# Reshaping a minibinder against a HAD family hydrolase

The target is a HAD family hydrolase from Corynebacterium, or possibly one domain of it: MRGLVVDYCGVLDGAEEDRRRWRKLLSAARAEGIATAILSNDPGGAGAAPIRTWLEGGYVDAVVLSGEVGAEKPSEEIFRITADRLDLPQQDLVLVDDNILNIRGAVDAGLIGIYYQQFDRAVVEITGVFGLEGEF

The starting binder has 67 residues: MEELLLLIIEGKDRRLSLYRDGDRYYVVVYPDGHEIIWSISDEDEAYRLFTRLAREAVEAYWERRRQ

The predicted pose of the binder on its target:
């Protein structure tokens, strides 16, 4: 099984149209058996409620917040924690993140990195990597 | 003039990218310290090539891990 791990800030927190497309893409990935998580450098607590709506809505299997686990991107520890949360090896994960330092940290930890710029580009990378079909 | 459109990073020295420079698109693979480049004028063709190479690269990466 493979996993798709997505940053929140700068990736999922954009315009409503992009958030709708993300929900569609994540749902399609989950339908194909791809494990999904949000991984964010965020203190957690009440301020992370917008992030948690993605878990509650069934679009991701897990939410990992740095302030709640005591590690942060780009350290290998948080990638290991995320992999453990999804019950997958680190090497089976793909990170989508708009911070190149986080991508490099993930790659050093054995993940595949997709550097996020905008949804229209990321969808090509993600669907290519996972072999997903459809329009998003 | 040069614009990075797509970037997938796989392992320490491996990556796949798509660039635009002027009227041409460049799909670039960096397999273990050297570079293979395709120069393509058609945008859809460039994206399709990138997508195919991305899938092939990732499948090979995961296959090597299983062995």
């Amino acid at each position: 099984m493979r996993g798709l791990v997505v940053d929140y800030c700068g990736v999922l927190d954009g315009a409503e149209e992009d958030r709708r497309r993300w929900r569609k893409l994540l749902s399609a990935a989950r339908a194909e058996g791809i494990a999904t998580a949000i991984l964010s450098n965020d203190p957690g607590g009440a301020g992370a409620a917008p992030i948690r709506t993605w878990l509650e809505g069934g679009y991701v299997d897990a939410v990992v917040l740095s302030g709640e686990v005591g590690a942060e991107k780009p350290s290998e520890e948080i990638f290991r924690i995320t992999a453990d949360r999804l019950d997958l090896p680190q090497q089976d994960l793909v990170l989508v993140d708009d911070n190149i330092l986080n991508i490099r940290g993930a790659v050093d930890a054995g993940l595949i990195g997709i550097y996020y710029q905008q949804f229209d580009r990321a969808v090509v990378e993600i669907t290519g990597v996972f072999g997903l079909e459809g329009e998003f | 003039m040069e614009e990075l459109l797509l970037l997938i990073i796989e392992g320490k020295d491996r990556r796949l990218s798509l660039y635009r420079d002027g009227d041409r698109y460049y799909v670039v693979v960096y397999p273990d310290g050297h570079e293979i480049i395709w120069s393509i004028s058609d945008e859809d063709e460039a994206y399709r090539l990138f997508t195919r190479l991305a899938r092939e690269a990732v499948e090979a990466y995961w296959e090597r891990r299983r062995q």

The site centers on a target strand, I112 to Y115, and a nearby helix carrying R121, V124, E125 and V129. The binder's first strand runs alongside the target strand, joined by backbone hydrogen bonds, while its helix covers target V124, V129 and I112.

All structures and binding outcomes here are computed predictions, not measurements. Each variant is built on, and compared with, the best design so far.

## T51R

T51R makes for a better predicted binder. On the binder's helix, threonine only grazes target V124 and G128. Arginine lies against both and hydrogen-bonds to T127 and the backbone of L132, so its reach probably explains the gain. The change is kept.

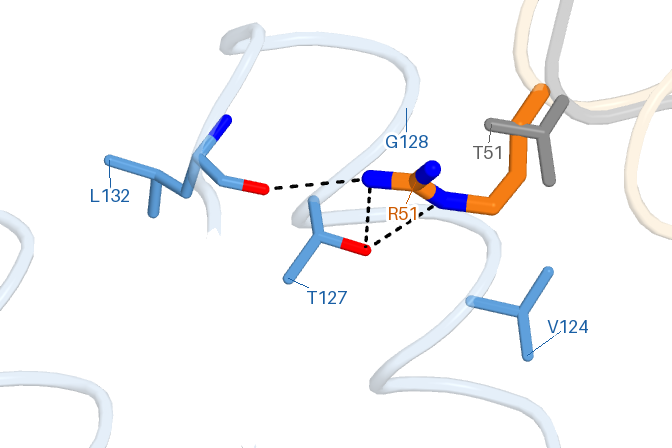
T51R beside target V124, T127, G128 and L132, with the old side chain gray, the new one orange and target residues blue. Only one of the repeated predictions is pictured each time, with dashes for its possible hydrogen bonds; the text counts only contacts that most of the models share.

## V58L

The V58L variant is predicted to bind far worse. Valine sits on the helix against target I112 and V129. With leucine, the binder cannot be placed reliably; perhaps the larger side chain does not fit.

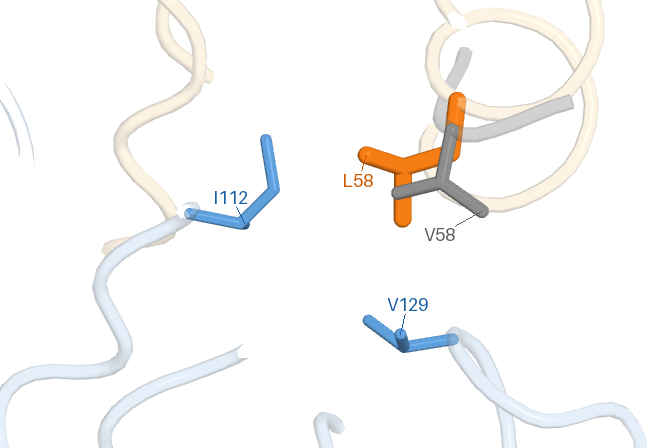
V58L beside target I112 and V129.

## Y61W

The Y61W form is expected to perform on a par with the best design so far. Either ring reaches target I112 from the helix. Tyrosine's hydrogen bond to the target G110 backbone disappears, but binder R65 gains one there, possibly compensating. Tyrosine stays.

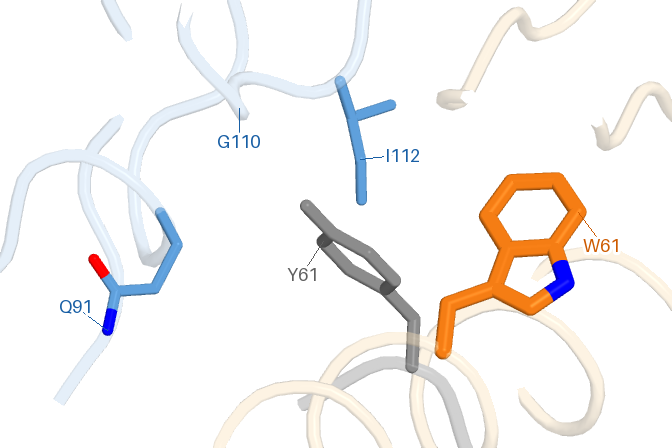
Y61W beside target Q91, G110 and I112.

## E59Y

The modeled complex suggests that E59Y loosens binding. Neither residue at this helix position touches the target consistently, so the contacts do not explain the loss.

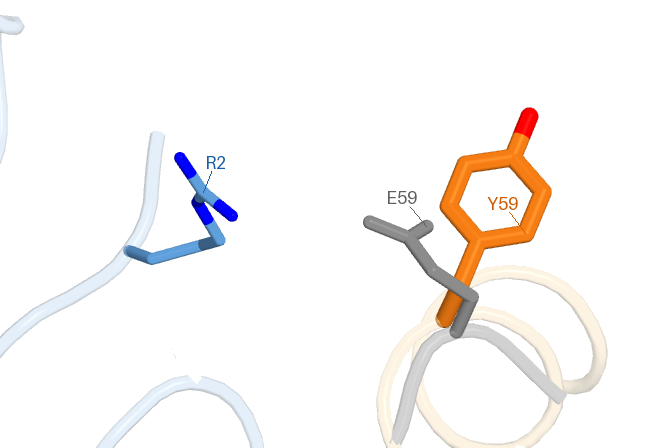
E59Y shown with target R2.

## E10P

For E10P, the predicted verdict is a greatly improved binder. The loop glutamate touches target I103 and bonds to G113, backbone to backbone. Proline instead rests against target V107, G110, L111 and I112, and the binder shifts. Binder E2 gains a salt bridge to target R121, and the backbones of E3 and L4 bond to target Q117.

In this pose, binder L6 pairs with target Y115, and binder I8 with target G113. Proline is rigid and has no backbone NH to donate, which may favor this alignment. The change is kept.

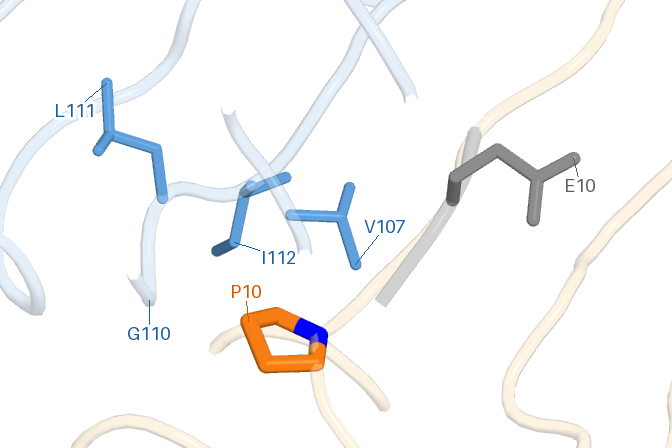
E10P beside target V107, G110, L111 and I112, with the old binder laid onto the new pose.

## L7I

L7I leaves predicted binding about unchanged. This strand position trades target I112, I114 and V129 for E125, which also gains a hydrogen bond to the binder's L6 backbone. The exchanges may balance, and leucine stays.

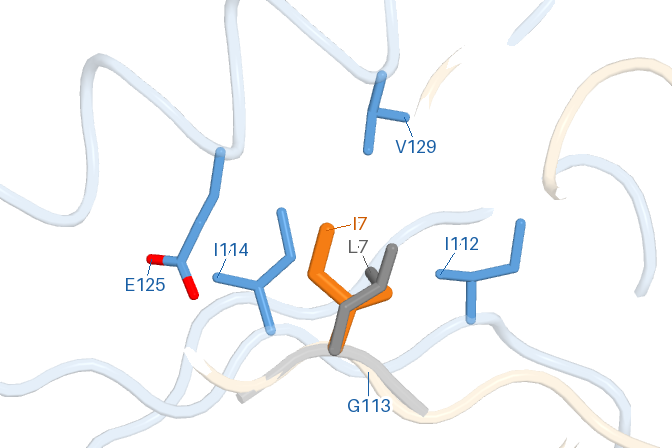
L7I beside target I112, G113, I114, E125 and V129.

## E3R, I9M and F50K

The variant with E3R, I9M and F50K is predicted to bind about the same. Strand position 3 still bonds to target Q117 through its backbone, and loop position 9 still touches target I112. On the helix, lysine replaces phenylalanine's packing against target E125 with a salt bridge. Lost contacts at binder L4, L7 and P10 may offset that bridge. The set is not kept.

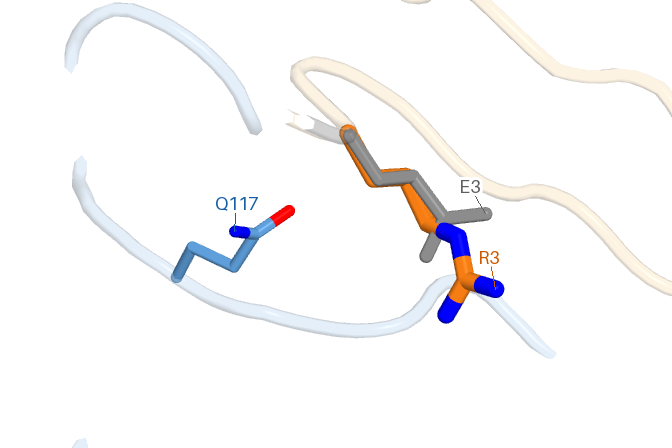
E3R beside target Q117.

## I8V

The I8V form is expected to match the best design so far. Although smaller, valine suits a strand and preserves both the packing with target I103 and V107 and the backbone bond to G113. Isoleucine stays.

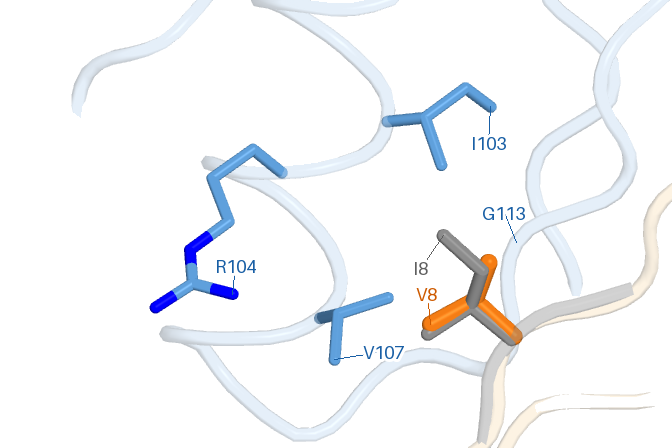
I8V beside target I103, R104, V107 and G113.

## V58A

The modeled complex suggests that V58A hardly alters binding. Alanine loses target I112 but retains V129, which binder W62 now also touches. Taken with V58L, this suggests the position tolerates shrinking better than growing. Valine stays.

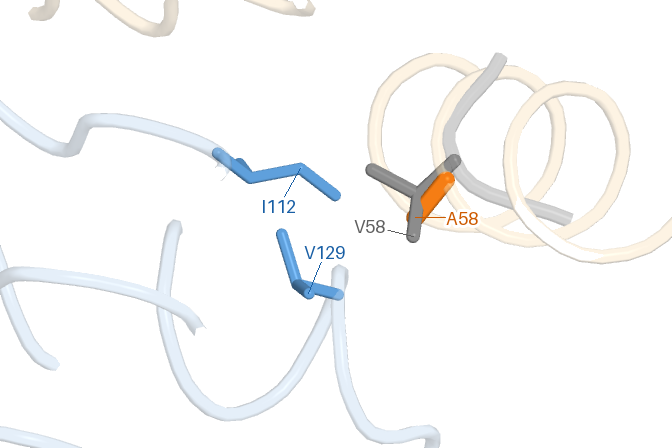
V58A beside target I112 and V129.

## L4Q, P10Y and R55D

For L4Q, P10Y and R55D together, the predicted verdict is a severely impaired binder. Strand position 4 loses target Q117 and R121. Tyrosine takes up glutamate's former contacts with target I103 and G113, while aspartate on the helix only brushes G131. The binder shifts and loses its E2 salt bridge. Removing proline may undo the favorable alignment, but no single change can be blamed.

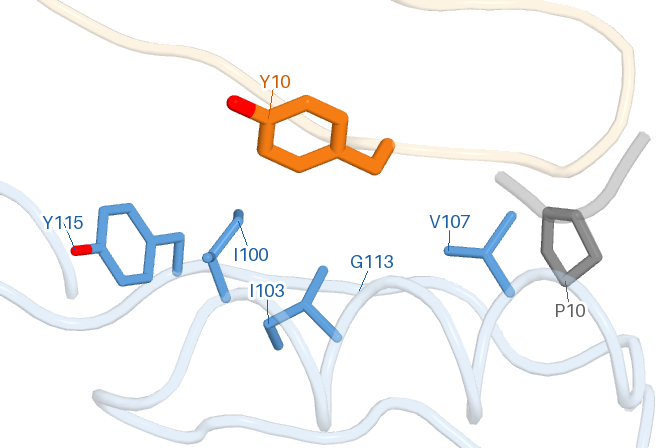
P10Y beside target I100, I103, V107, G113 and Y115, with the old binder laid onto the new pose.

## L6Q

L6Q makes for a worse predicted binder. Leucine lies against target Y115 and pairs with its backbone. Glutamine loses both contacts, and binder I8 loses target I103. A new backbone bond to target E125 apparently cannot make up for the disturbed strand pairing.

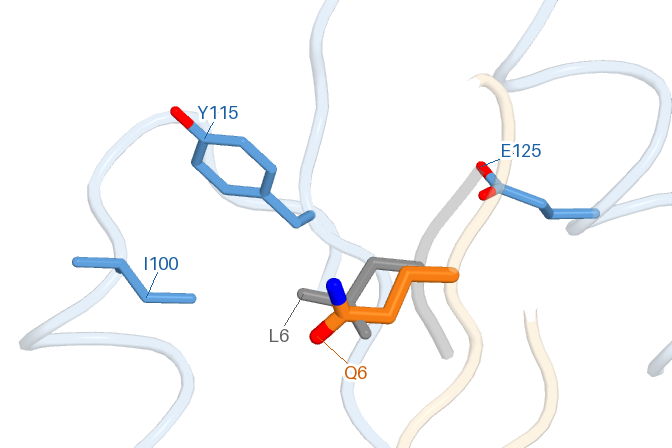
L6Q beside target I100, Y115 and E125.

## L4F, I9A and Y61I

The variant with L4F, I9A and Y61I is predicted to bind far worse. Phenylalanine preserves the contacts with target Q117 and R121. Alanine, however, scarcely reaches target I112, and isoleucine loses both I112 and G110. Uncovering hydrophobic I112 from loop and helix at once is a plausible cause, though the changes are not separated.

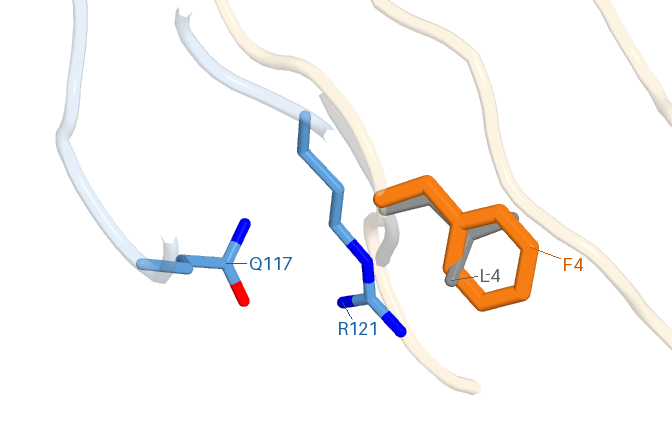
L4F beside target Q117 and R121.

## L4E

The L4E form is expected to perform worse than the best design so far. Glutamate keeps leucine's contacts and adds a salt bridge to target R121, but binder E2 loses its own. The likely result is a relocated bridge at the cost of a hydrophobic side chain.

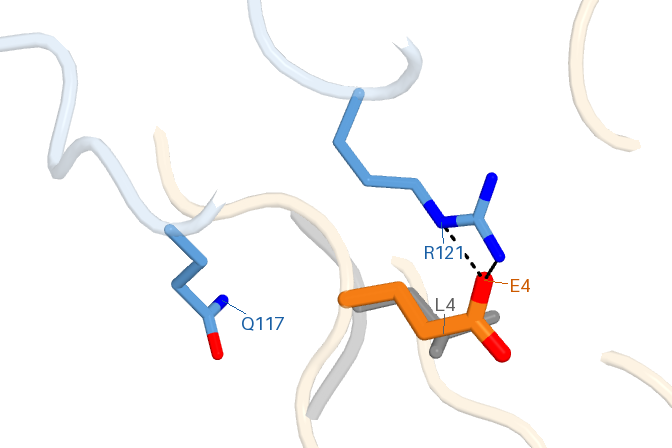
L4E beside target Q117 and R121.

## L6N, Y61I and R65I

The modeled complex suggests that L6N, Y61I and R65I together leave binding much as it was. Unlike glutamine, asparagine stays against target Y115 and bonds to its backbone, as well as to E125. Binder I61 loses the bond to target G110 but here retains I112, and binder I65 still touches target Q91. The new hydrogen bonds may offset the losses. The set is not kept.

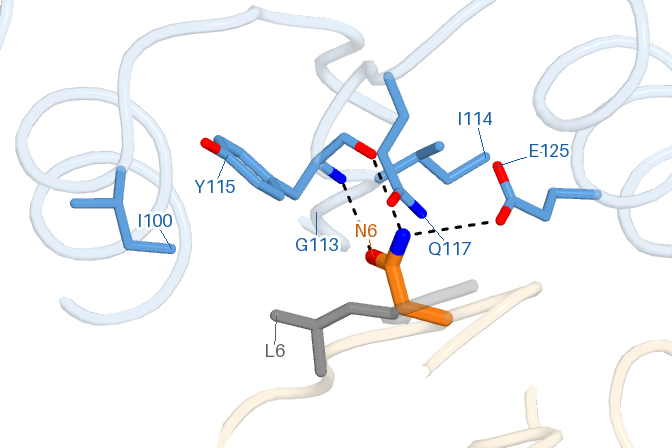
L6N beside target I100, G113, I114, Y115, Q117 and E125.

## L5H

For L5H, the predicted verdict is a severely impaired binder. Leucine on the strand lies against target R121 and E125. Histidine hydrogen-bonds to both and also reaches V124, while binder R51 loses a bond to the target T127 backbone. These contacts do not readily explain so large a loss; partly burying a polar ring may be costly.

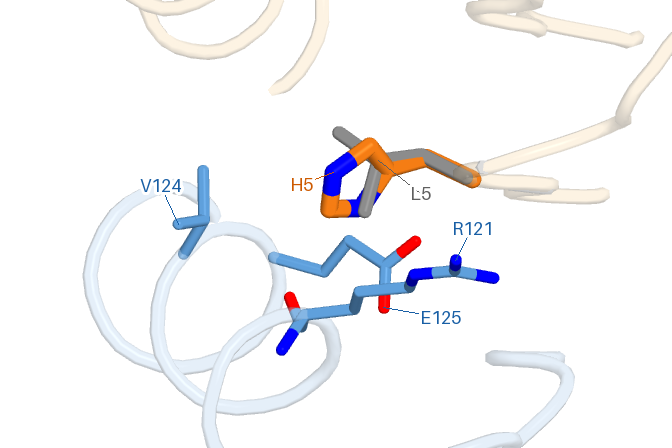
L5H beside target R121, V124 and E125.

## L5M, L7I and I8V

Together, L5M, L7I and I8V make for a better predicted binder. Methionine keeps target R121 and E125 and adds V124, as histidine does, but is flexible and nonpolar. Binder I7 again turns to target E125, and binder V8 preserves its position's contacts. Since L7I and I8V are each neutral alone, methionine is the likeliest contributor, though it may depend on them. All three are kept.

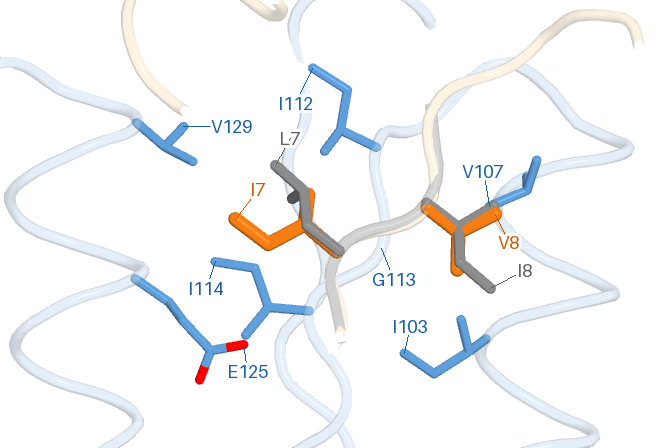
I8V and L7I beside target I103, V107, I112, G113, I114, E125 and V129.

## V29N, R55G and R65A

The variant with V29N, R55G and R65A is predicted to bind about the same. Position 29, on the third strand, makes no lasting target contact either way. Glycine gives up arginine's packing with target G128 and G131 and its bond to the V129 backbone, while alanine still touches Q91. New contacts from binder F50 and Y61 might compensate. The set is not kept.

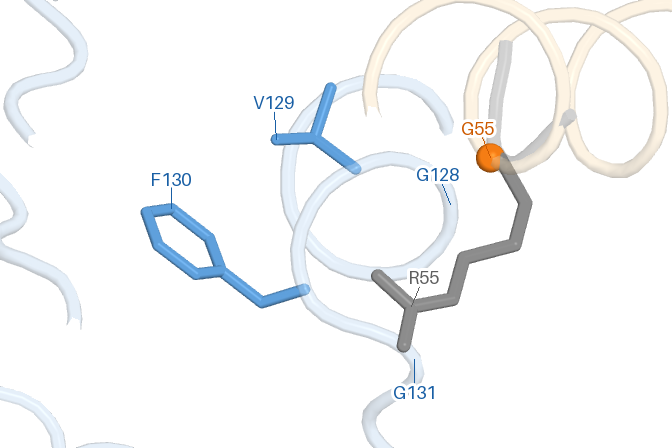
R55G beside target G128, V129, F130 and G131.

## R55G

The R55G form is expected to perform on a par with the best design so far. Glycine only skims target G128 and V129, and nothing is gained elsewhere, suggesting that arginine's contacts contribute little. Arginine stays.

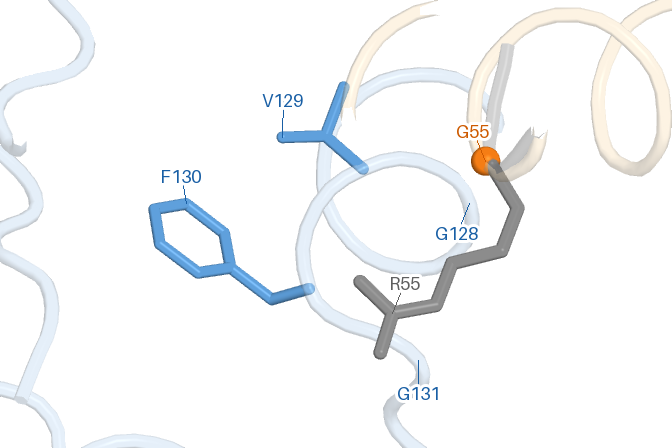
R55G shown with target G128, V129, F130 and G131.

## The final design

The best design overall carries L5M, L7I, I8V, E10P and T51R, and is predicted to bind far better than the start: MEELMLIVIPGKDRRLSLYRDGDRYYVVVYPDGHEIIWSISDEDEAYRLFRRLAREAVEAYWERRRQ

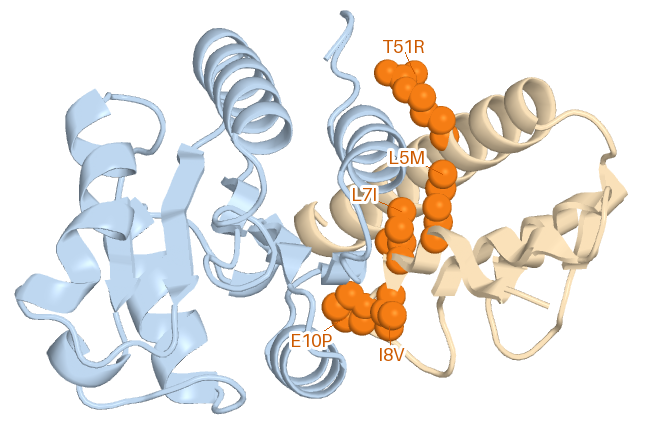
The final complex, with the target pale blue, the binder pale orange and side chains that differ from the start as orange spheres.

## What this target wants

The predictions favor a binder strand paired with target Y115 and G113 through positions 6 and 8, followed by proline at 10. Position 8 accepts valine or isoleucine. Position 6 should stay against Y115, as leucine does and glutamine does not. Facing target R121, nonpolar side chains do best: leucine at 4, and methionine or leucine at 5. Glutamate at 4 and histidine at 5 weaken predicted binding despite adding polar contacts.

On the binder's helix, the predictions favor a long arginine at 51, reaching target T127 and L132, and a small valine or alanine at 58. They disfavor leucine at 58 and, for unclear reasons, tyrosine at 59. Target I112 seems best kept covered, with a sizable hydrophobic residue at binder position 9 and tyrosine or tryptophan at 61. Binder W62 also covers it but is never varied, whereas the arginines at 55 and 65 appear dispensable.